# An antibody against a Dabb family protein

A proline sits near the start of a helix on this Dabb family protein from Balneolales, presenting its nonpolar ring amid aspartates, lysines and an arginine. The binder facing it is an antibody Fv. Computation, not measurement, supplies every structure here and every verdict on whether a swap strengthens, weakens or maintains binding.

Target: MILHSVFFYLKKDAPENTAEEMQKDIKEKLSKIDSVKTIWAGPPEGIDRDVVDNDYTMSLHAQFEDLAALQRYQSDPLHVAFVEKYKPAFQEIRVFDTRIS

Starting Fv: VH: EVQLVESGGGLIQPGGSLRLSCSASEFSDNVQYQTWVRQAPGKGLEWVSIIWKKGSTSYADSVKGRFSISRDDSRNTLYLQMNSLRAEDTAVYYCARFEYDEEDEDGVTTNVIWGQGTMVTVSS VL: QSALTQPPSASGSPGQSVTISCTGTRSDVGGLSSVSWYQQHPGKAPKLIISETSKRPSGVPARFSGSKSGNRASLTVSGLQTEDEADYYCSSFDLDIGLHVFGTGTKVTVL

Co-folded model of the target and the binder:
């Protein structure tokens, strides 16, 4: 099983409500994709520690059965349309794929 | 080879209702989503509705509130309930099933299976 | 429903190449998403000939190719044959509606 974690760093000139729209689309649109076992999104908690990255704007966390399930998610029309909609606002994206039990 | 067969089309007066059916000859575990597409005589193609494998649905703005897509997996059948029909709903209605290609090693390429179409004519 | 813009017609002689454009109208949501192309002969159901912008499904001849840049996609039919005379539609997914959208269609004539 794979935990797919994505941290979005938005441009500071991105429209004011972009992060909230992203969170809604992740919850309501990306959740429809068959291969997604679980999915949720949220902003940084903001814990003030040197090792904590609070610079991202929105994060996405999804579980997949295996690599094939993750690849089906990435190619799904919902996912591709999500990326194309928000890509102009992205400054940086960091992706972490974790093997979990 | 999988075949899709539409039925339930016909002539109906404005304000009437029809239920279209789309029967599949074989079950598939690889279904990504199923859809209805229509084409008015001499016009282009229009997506009408989609049902995802998990059961979520979406509709074109022109049919929202009047049309309802559903399926019965035990019968391998897709439905389109069309209520409050209007003249502009006159079209050939195609069903389609989008599947992941089993021959693709990664399983991400899609193929589509179409029915032959059923004609709906809305006329007084 | 929003449509993607295509030229109404295109033509070529056997063996030539024809390129069809597909232009999106929604600049406020970025470029086109993944683009599909459908071929439709008179009286027949559409046939998927390009998926994911440039992929050919099994059984589609290599003379069909697709590409995309930003808000514009292209279908090229090289080595044009008489059976390529058909209507061609592009399609892209609209996230906000949660549904695909077809282009306006292009009639290809083989001279």
């Amino acid at each position: 099983m794979i935990l797919h974690s994505v941290f979005f760093y938005l441009k500071k000139d991105a429209p004011e409500n972009t992060a909230e729209e992203m969170q809604k689309d992740i919850k309501e649109k990306l959740s429809k994709i068959d291969s997604v076992k679980t999915i949720w999104a949220g902003p940084p908690e903001g814990i003030d520690r040197d090792v904590v990255d609070n610079d991202y704007t929105m994060s996405l966390h999804a579980q997949f059965e295996d690599l094939a399930a993750l690849q089906r998610y990435q190619s799904d029309p919902l996912h591709v349309a999500f990326v194309e909609k928000y890509k102009p606002a992205f400054q940086e994206i960091r992706v972490f794929d974790t093997r979990i039990s | 080879e999988v075949q899709l067969v539409e039925s339930g089309g016909g002539l109906i007066q404005p304000g009437g209702s029809l239920r279209l059916s789309c029967s599949a000859s074989e079950f598939s575990d690889n279904v990504q989503y199923q859809t209805w597409v229509r084409q008015a005589p001499g016009k282009g193609l229009e997506w009408v509705s989609i049902i995802w494998k998990k059961g979520s649905t979406s509709y074109a703005d022109s049919v929202k509130g009047r049309f309802s897509i559903s399926r019965d997996d035990s019968r391998n059948t897709l439905y389109l309930q069309m209520n409050s029909l209007r003249a502009e709903d006159t079209a050939v209605y195609y069903c389609a099933r989008f599947e992941y290609d089993e021959e693709d090693e990664d399983g991400v390429t899609t193929n589509v299976i179409w029915g032959q179409g059923t004609m709906v004519t809305v006329s007084s | 429903q929003s449509a993607l813009t295509q030229p109404p017609s295109a033509s070529g002689s056997p063996g030539q190449s024809v390129t069809i454009s597909c232009t999106g109208t929604r600049s406020d949501v970025g470029g086109l998403s993944s683009v599909s192309w459908y071929q439709q002969h008179p009286g027949k159901a559409p046939k998927l000939i390009i998926s994911e912008t440039s992929k050919r499904p099994s059984g589609v001849p290599a003379r069909f190719s697709g590409s995309k840049s930003g808000n514009r996609a292209s279908l090229t039919v090289s080595g044009l044959q008489t059976e390529d005379e058909a209507d061609y539609y592009c399609s892209s997914f609209d996230l906000d509606i949660g549904l695909h959208v077809f282009g306006t269609g292009t009639k290809v004539t083989v001279l």

Antibody residues are marked HC (heavy chain) or LC (light chain) and numbered sequentially along each chain. Residues without a prefix belong to the target. Each mutant is built on, and compared with, the best design so far.

## The edges of the site

What happens with HC Asn30Ser, HC Ser56Val, LC Gly31Arg and LC Leu32Ile? HC Ser56 rests against Lys32, while HC Asn30 grazes Arg72 and both LC residues graze Glu84.

Predicted affinity decreases, and the starting design stays. HC Val56 still meets Lys32, but HC Ser30 makes no lasting contact, and LC Arg31 and LC Ile32 only skim the surface. Nearby, LC Ser33 loses its packing on Val80 and Ala81, which may contribute.

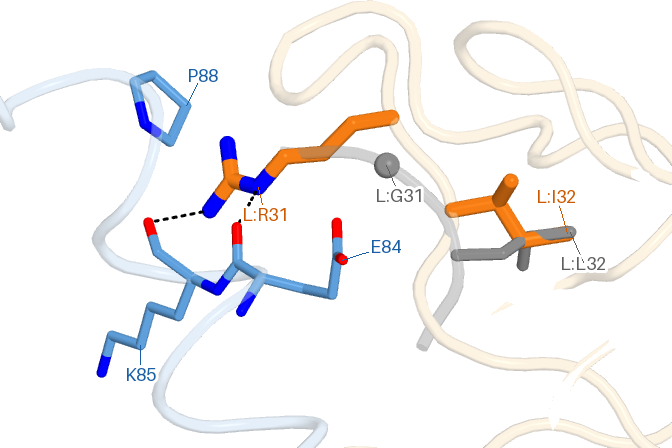
LC Gly31Arg and LC Leu32Ile near Glu84, Lys85 and Pro88, with old side chains gray, new ones orange and target residues blue. The close-ups each come from a single predicted structure, whose polar contacts are dashed; a bond that most other predictions lack is treated as absent in the text.

How do HC Trp52Leu, HC Lys54His, HC Ser56Asp and LC Val29Arg fare? HC Trp52 lies on Leu78 and HC Ser56 on Lys32. HC Lys54 hydrogen-bonds to the backbone of Ser31, Ile33 and Val36, and LC Val29 brushes Glu84 and Lys85.

The mutant is predicted to bind far more weakly, and the model cannot place it reliably. A lysine's flexible amine can serve several backbone carbonyls at once, which histidine would struggle to copy, though any of these swaps could be responsible.

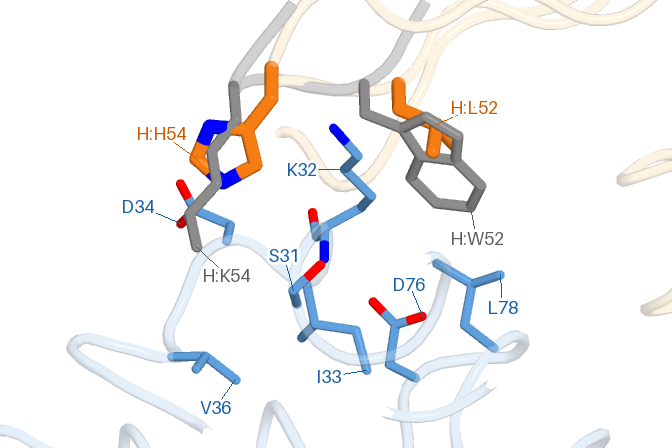
HC Lys54His and HC Trp52Leu beside Ser31, Ile33, Val36 and Leu78.

## The CDR3 loops and their neighbors

What about HC Tyr100Gln, HC Gly107Met, LC Ser34His and LC Leu95Gln? HC Tyr100 leans on Arg72, which also bonds to the backbone of HC Gly107. LC Ser34 touches Val80, and LC Leu95 nestles among Lys29, Ala81, Phe82 and Lys85.

Predicted binding is greatly reduced, with no dependable pose. One plausible cost is that polar glutamines replace both an aromatic ring and a leucine in largely nonpolar surroundings.

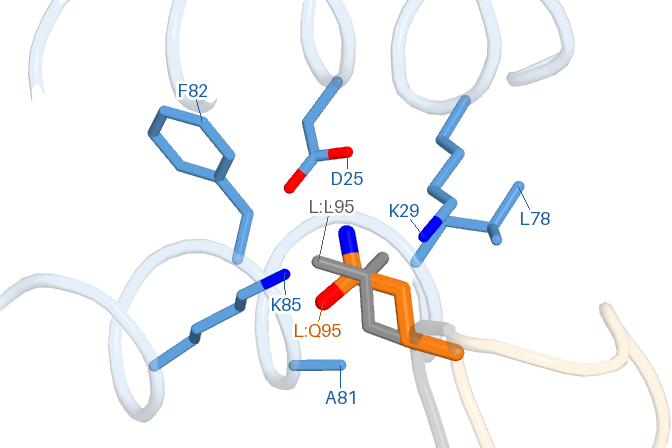
LC Leu95Gln among Lys29, Ala81, Phe82 and Lys85.

What follows from HC Lys54Trp, HC Val108Leu and LC Gly31His? HC Lys54 holds the backbone around Ile33, HC Val108 sits against Gln71 and Arg72, and LC Gly31 just reaches Glu84.

By the model, this mutant is much less likely to bind, and its position is uncertain. Tryptophan cannot reproduce lysine's spread of hydrogen bonds, although the other enlarged residues may also crowd the interface.

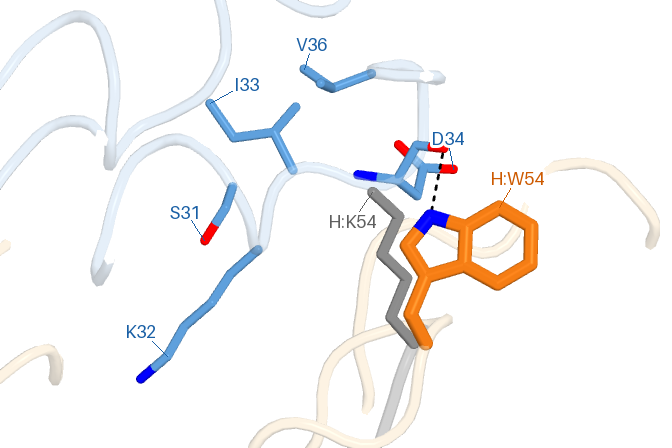
HC Lys54Trp next to Ser31, Ile33, Asp34 and Val36.

How does the complex respond to HC Gln32Leu, LC Gly30Ile and LC Leu95Phe? HC Gln32 hydrogen-bonds to Asp76, LC Gly30 skims Glu84 and Pro88, and LC Leu95 fills the space by Phe82.

These swaps are predicted to destabilize the complex severely, and no trustworthy pose emerges, so the starting design still stands. Leucine cannot hydrogen-bond to Asp76, and replacing glycine may strain LC CDR1. The phenylalanine cannot be judged separately.

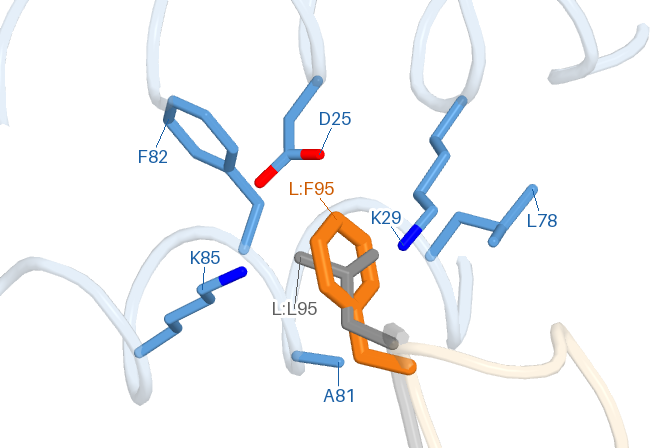
LC Leu95Phe with Asp25, Lys29, Leu78 and Phe82.

What do HC Gln34Arg, HC Thr110Tyr, LC Leu95Tyr and LC His100Phe do? Neither HC residue has a steady partner on the target. LC His100 lies on Pro77, and LC Leu95 packs by Phe82 while its backbone bonds to Lys29.

Predicted affinity increases, and all four swaps are carried forward. LC Tyr95 keeps the leucine's contacts, reaches Leu78 and hydrogen-bonds to Asp25. LC Phe100 stays on Pro77, HC Tyr33 gains a bond to Asp76, and the new HC residues show no stable contact. A ring with a polar tip seems well matched to a nonpolar pocket edged by aspartate, but the credit belongs to the group.

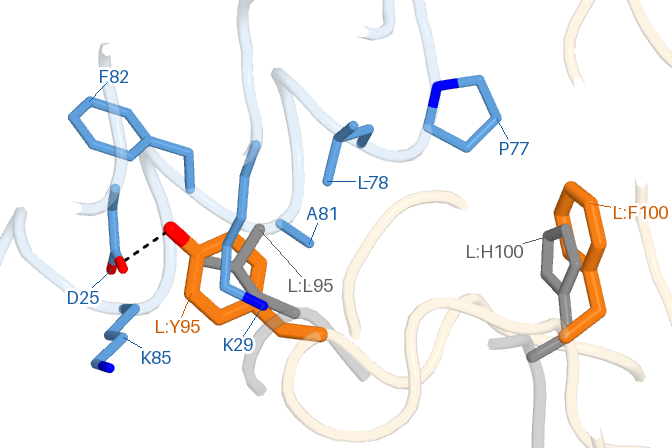
LC Leu95Tyr and LC His100Phe with Asp25, Pro77, Leu78 and Phe82.

Where do HC Tyr33Thr, HC Tyr100Phe and LC Phe93Ile lead? HC Tyr33 bonds to Asp76, HC Tyr100 rests on Arg72, and LC Phe93 covers Pro77 and Leu78.

Predicted binding is sharply reduced. HC Phe100 and LC Ile93 keep the same partners, but HC Thr33 only grazes Asp34, and HC Gln32 also lets go of Asp76. Leaving that carboxylate without these donors is a likely cost.

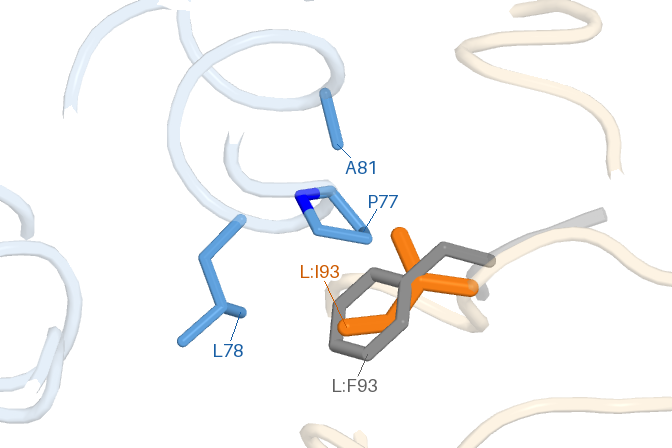
LC Phe93Ile against Pro77, Leu78 and Ala81.

What comes of HC Gln32Lys, HC Tyr33Arg, LC Ser34Asn and LC Tyr95Gly? Both HC residues hydrogen-bond to Asp76, LC Ser34 touches Val80, and LC Tyr95 spans from Asp25 to Lys85.

The mutant is predicted to bind much more weakly and has no reliable pose. Glycine would leave the tyrosine's pocket empty, and any attraction between the new positive charges and Asp76 appears insufficient to compensate.

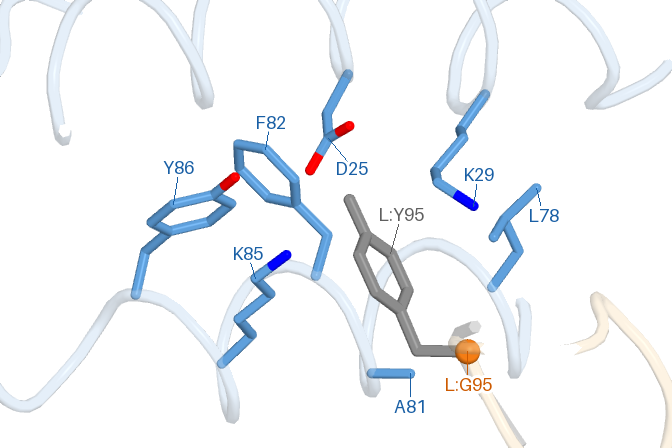
LC Tyr95Gly, laid onto the earlier design's pose, with Asp25, Lys29, Phe82 and Lys85.

## HC CDR3 beside Arg72

What does HC Tyr100Leu do alone? The tyrosine packs against Arg72.

Predicted affinity decreases. HC Leu100 still touches Arg72 and HC Lys53 gains a salt bridge to Asp34, but HC Gln32 loses its bond to Asp76. Tyrosine's flat ring probably suits the arginine better, and it may also help position neighboring residues.

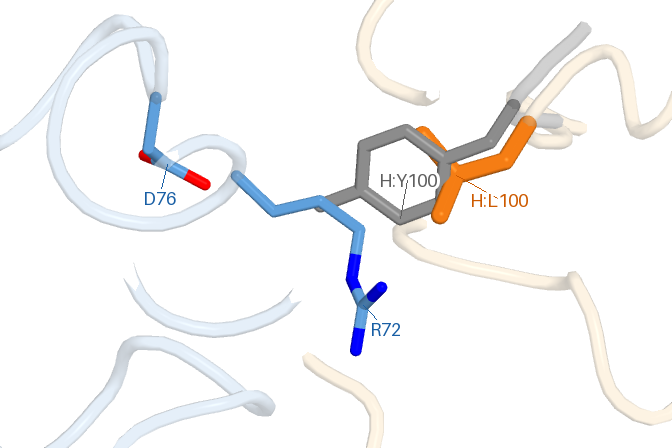
HC Tyr100Leu near Arg72 and Asp76.

And HC Tyr100Asp with HC Asp106Asn and LC Gly31Gln? HC Tyr100 lies on Arg72, HC Asp106 has no regular partner, and LC Gly31 brushes Glu84.

The model finds this mutant far less likely to bind and cannot settle on a placement. Aspartate might pair with Arg72, but it gives up the ring and brings negative charge near Asp76. The accompanying swaps leave that explanation tentative.

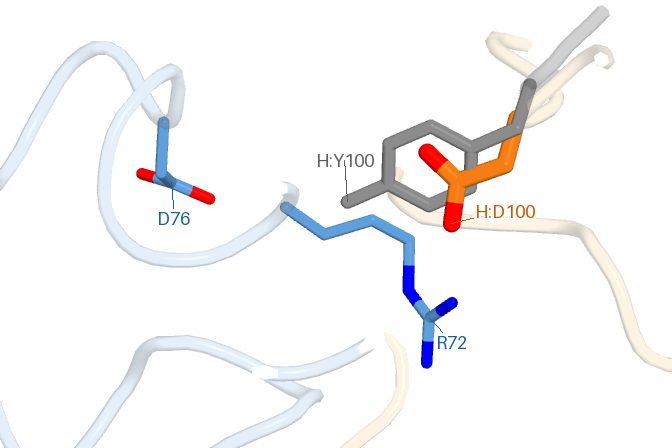
HC Tyr100Asp near Arg72 and Asp76.

## The light chain along the Pro77 helix

What is the effect of LC Glu52Leu by itself? The glutamate makes only glancing contact with Ser75.

Predicted binding is improved, and this becomes the best design so far. The leucine is just as peripheral, while LC Ser33 gains hydrogen bonds to the backbone of Pro77 and Ala81. The leucine's own contacts do not explain the gain; perhaps it helps to remove a charge that has no partner on the target.

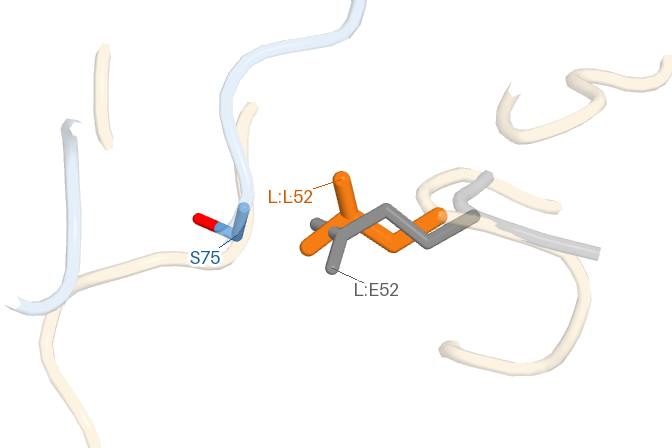
LC Glu52Leu beside Ser75.

How do HC Trp52Met, HC Lys54Asn, LC Ser33Phe and LC Leu52Thr turn out? HC Trp52 now rests on Lys32, and HC Lys54 bonds to the backbone of Ser31, Ile33 and Val36. LC Ser33 bonds to the helix backbone, and LC Leu52 skims Ser75.

Predicted affinity decreases steeply. HC Met52 stays on Lys32, LC Phe33 lies over Ala81, Glu84 and Lys85, and LC Thr52 meets Val80. The shorter HC Asn54, however, bonds only to the backbone of Lys32. The added packing seemingly cannot repay the lost hydrogen bonds.

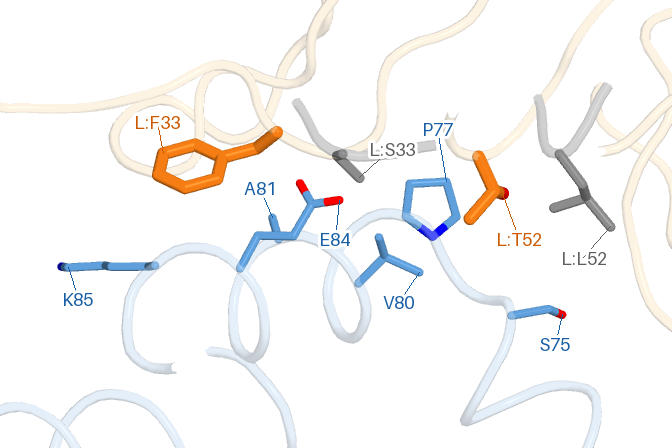
LC Ser33Phe and LC Leu52Thr with Ser75, Val80, Ala81, Glu84 and Lys85.

What about LC Thr53Val? The threonine has no steady contact with the target.

Predicted binding is essentially unchanged, so the swap is set aside. The similarly shaped valine also stays clear of the target. LC Ser33 trades its bonds to the helix backbone for one to Glu84, suggesting that its exact partner matters little.

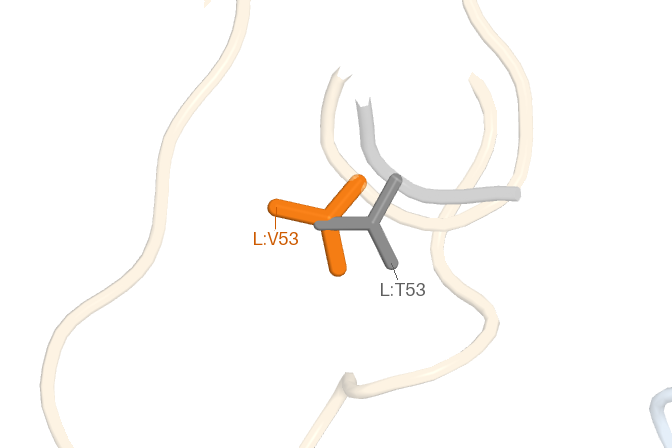
LC Thr53Val, with no target residue close enough to be drawn.

What results from LC Ser34Gly, LC Phe93Leu, LC Tyr95Leu and LC Phe100Tyr? LC Ser34 lightly touches Ser75, Pro77 and Val80. Both phenylalanines lie on Pro77, with LC Phe93 also on Leu78, and LC Tyr95 bonds to Asp25 from its pocket.

The set is predicted to destabilize the complex greatly. LC Leu93 and LC Tyr100 retain their partners, and LC Gly34 just brushes Val80. LC Leu95 loses both the Asp25 bond and the Leu78 contact, which fits a preference for tyrosine there without isolating it.

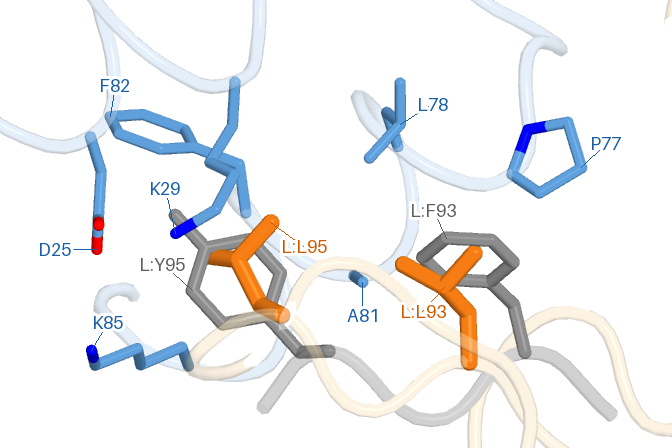
LC Tyr95Leu and LC Phe93Leu with Asp25, Pro77, Leu78 and Phe82.

How does the antibody take HC Glu102Ser, LC Ser34Thr and LC Thr53Val? Of the old residues, only LC Ser34 regularly reaches the target, brushing Ser75, Pro77 and Val80.

The mutant is predicted to bind more tightly, and all three swaps are kept. LC Thr34 packs against Pro77, Val80 and Ala81, its extra methyl plausibly filling a small nonpolar gap. HC Ser102 and LC Val53 make no lasting contact. Since the valine was neutral alone, the threonine or the removal of the HC charge is the likelier cause.

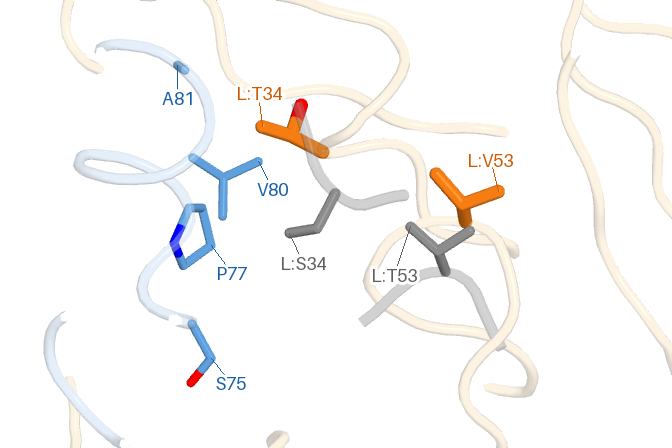
LC Ser34Thr and LC Thr53Val with Ser75, Pro77, Val80 and Ala81.

## The heavy chain at Lys32 and Pro77

What happens with HC Ser56Gly, HC Tyr110Phe and LC Thr34Pro? HC Ser56 touches Lys32, HC Tyr110 now lies on Pro77, and LC Thr34 meets Pro77, Val80 and Ala81.

Predicted binding is reduced by a wide margin. HC Gly56 and HC Phe110 both lose touch with the target, and LC Pro34 no longer reaches Ala81. These small losses may add up, and proline could also distort its loop.

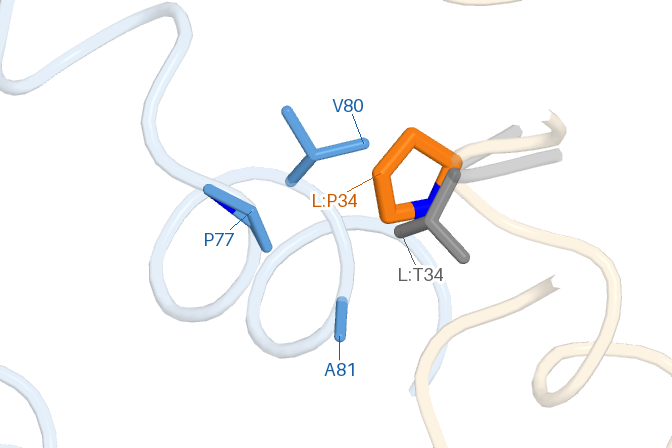
LC Thr34Pro against Pro77, Val80 and Ala81.

What does HC Ser56Trp do on its own? The serine sits against Lys32.

Predicted affinity decreases, and the serine stays. The tryptophan finds no partner beyond Lys32, while HC Lys54 loses its packing on Ile33. Its bulk may nudge that neighbor out of position.

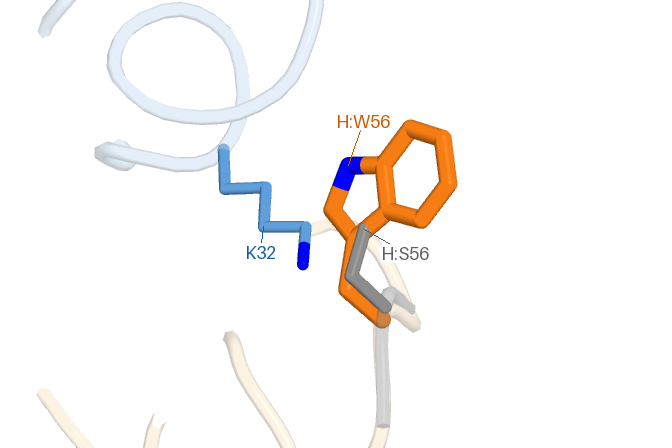
HC Ser56Trp beside Lys32.

## The whole interface

The best design overall carries HC Gln34Arg, HC Glu102Ser, HC Thr110Tyr, LC Ser34Thr, LC Glu52Leu, LC Thr53Val, LC Leu95Tyr and LC His100Phe. It is predicted to bind far more tightly than the start, and its interface is modelled with confidence.

Final Fv: VH: EVQLVESGGGLIQPGGSLRLSCSASEFSDNVQYRTWVRQAPGKGLEWVSIIWKKGSTSYADSVKGRFSISRDDSRNTLYLQMNSLRAEDTAVYYCARFEYDSEDEDGVTYNVIWGQGTMVTVSS VL: QSALTQPPSASGSPGQSVTISCTGTRSDVGGLSTVSWYQQHPGKAPKLIISLVSKRPSGVPARFSGSKSGNRASLTVSGLQTEDEADYYCSSFDYDIGLFVFGTGTKVTVL

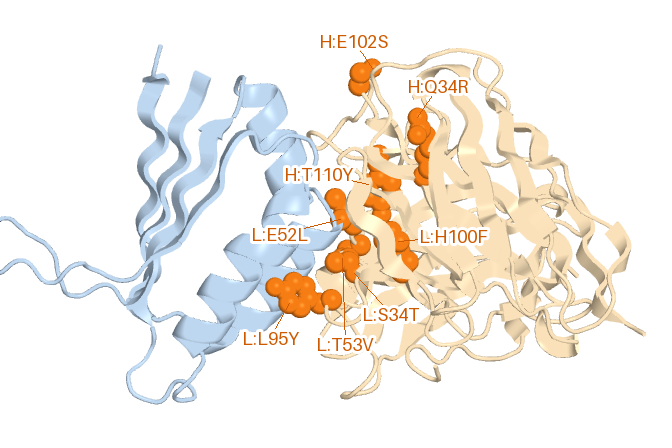
The final complex, with the target pale blue, the binder pale orange and side chains that differ from the start as orange spheres.

What does this target want from a binder? The predictions favor aromatic cover for Pro77, supplied by LC Phe93, LC Phe100 and HC Tyr110, with a compact LC Thr34 beside Val80 and Ala81. They favor tyrosine at LC 95, packing by Phe82 and bonding to Asp25, and tyrosine at HC 100 against Arg72. Around these, they favor lysine at HC 54 for the backbone near Ile33, a donor such as HC Gln32 for Asp76, and a small serine at HC 56. At LC 52, leucine is preferred to glutamate.

The clearest swaps to avoid are leucine at HC 100 and tryptophan at HC 56, each predicted to weaken binding by itself. Replacing HC Lys54, shrinking LC Phe93 or LC Tyr95, removing donors to Asp76 and enlarging the LC CDR1 glycines also look unfavorable, though that evidence comes only from combined swaps.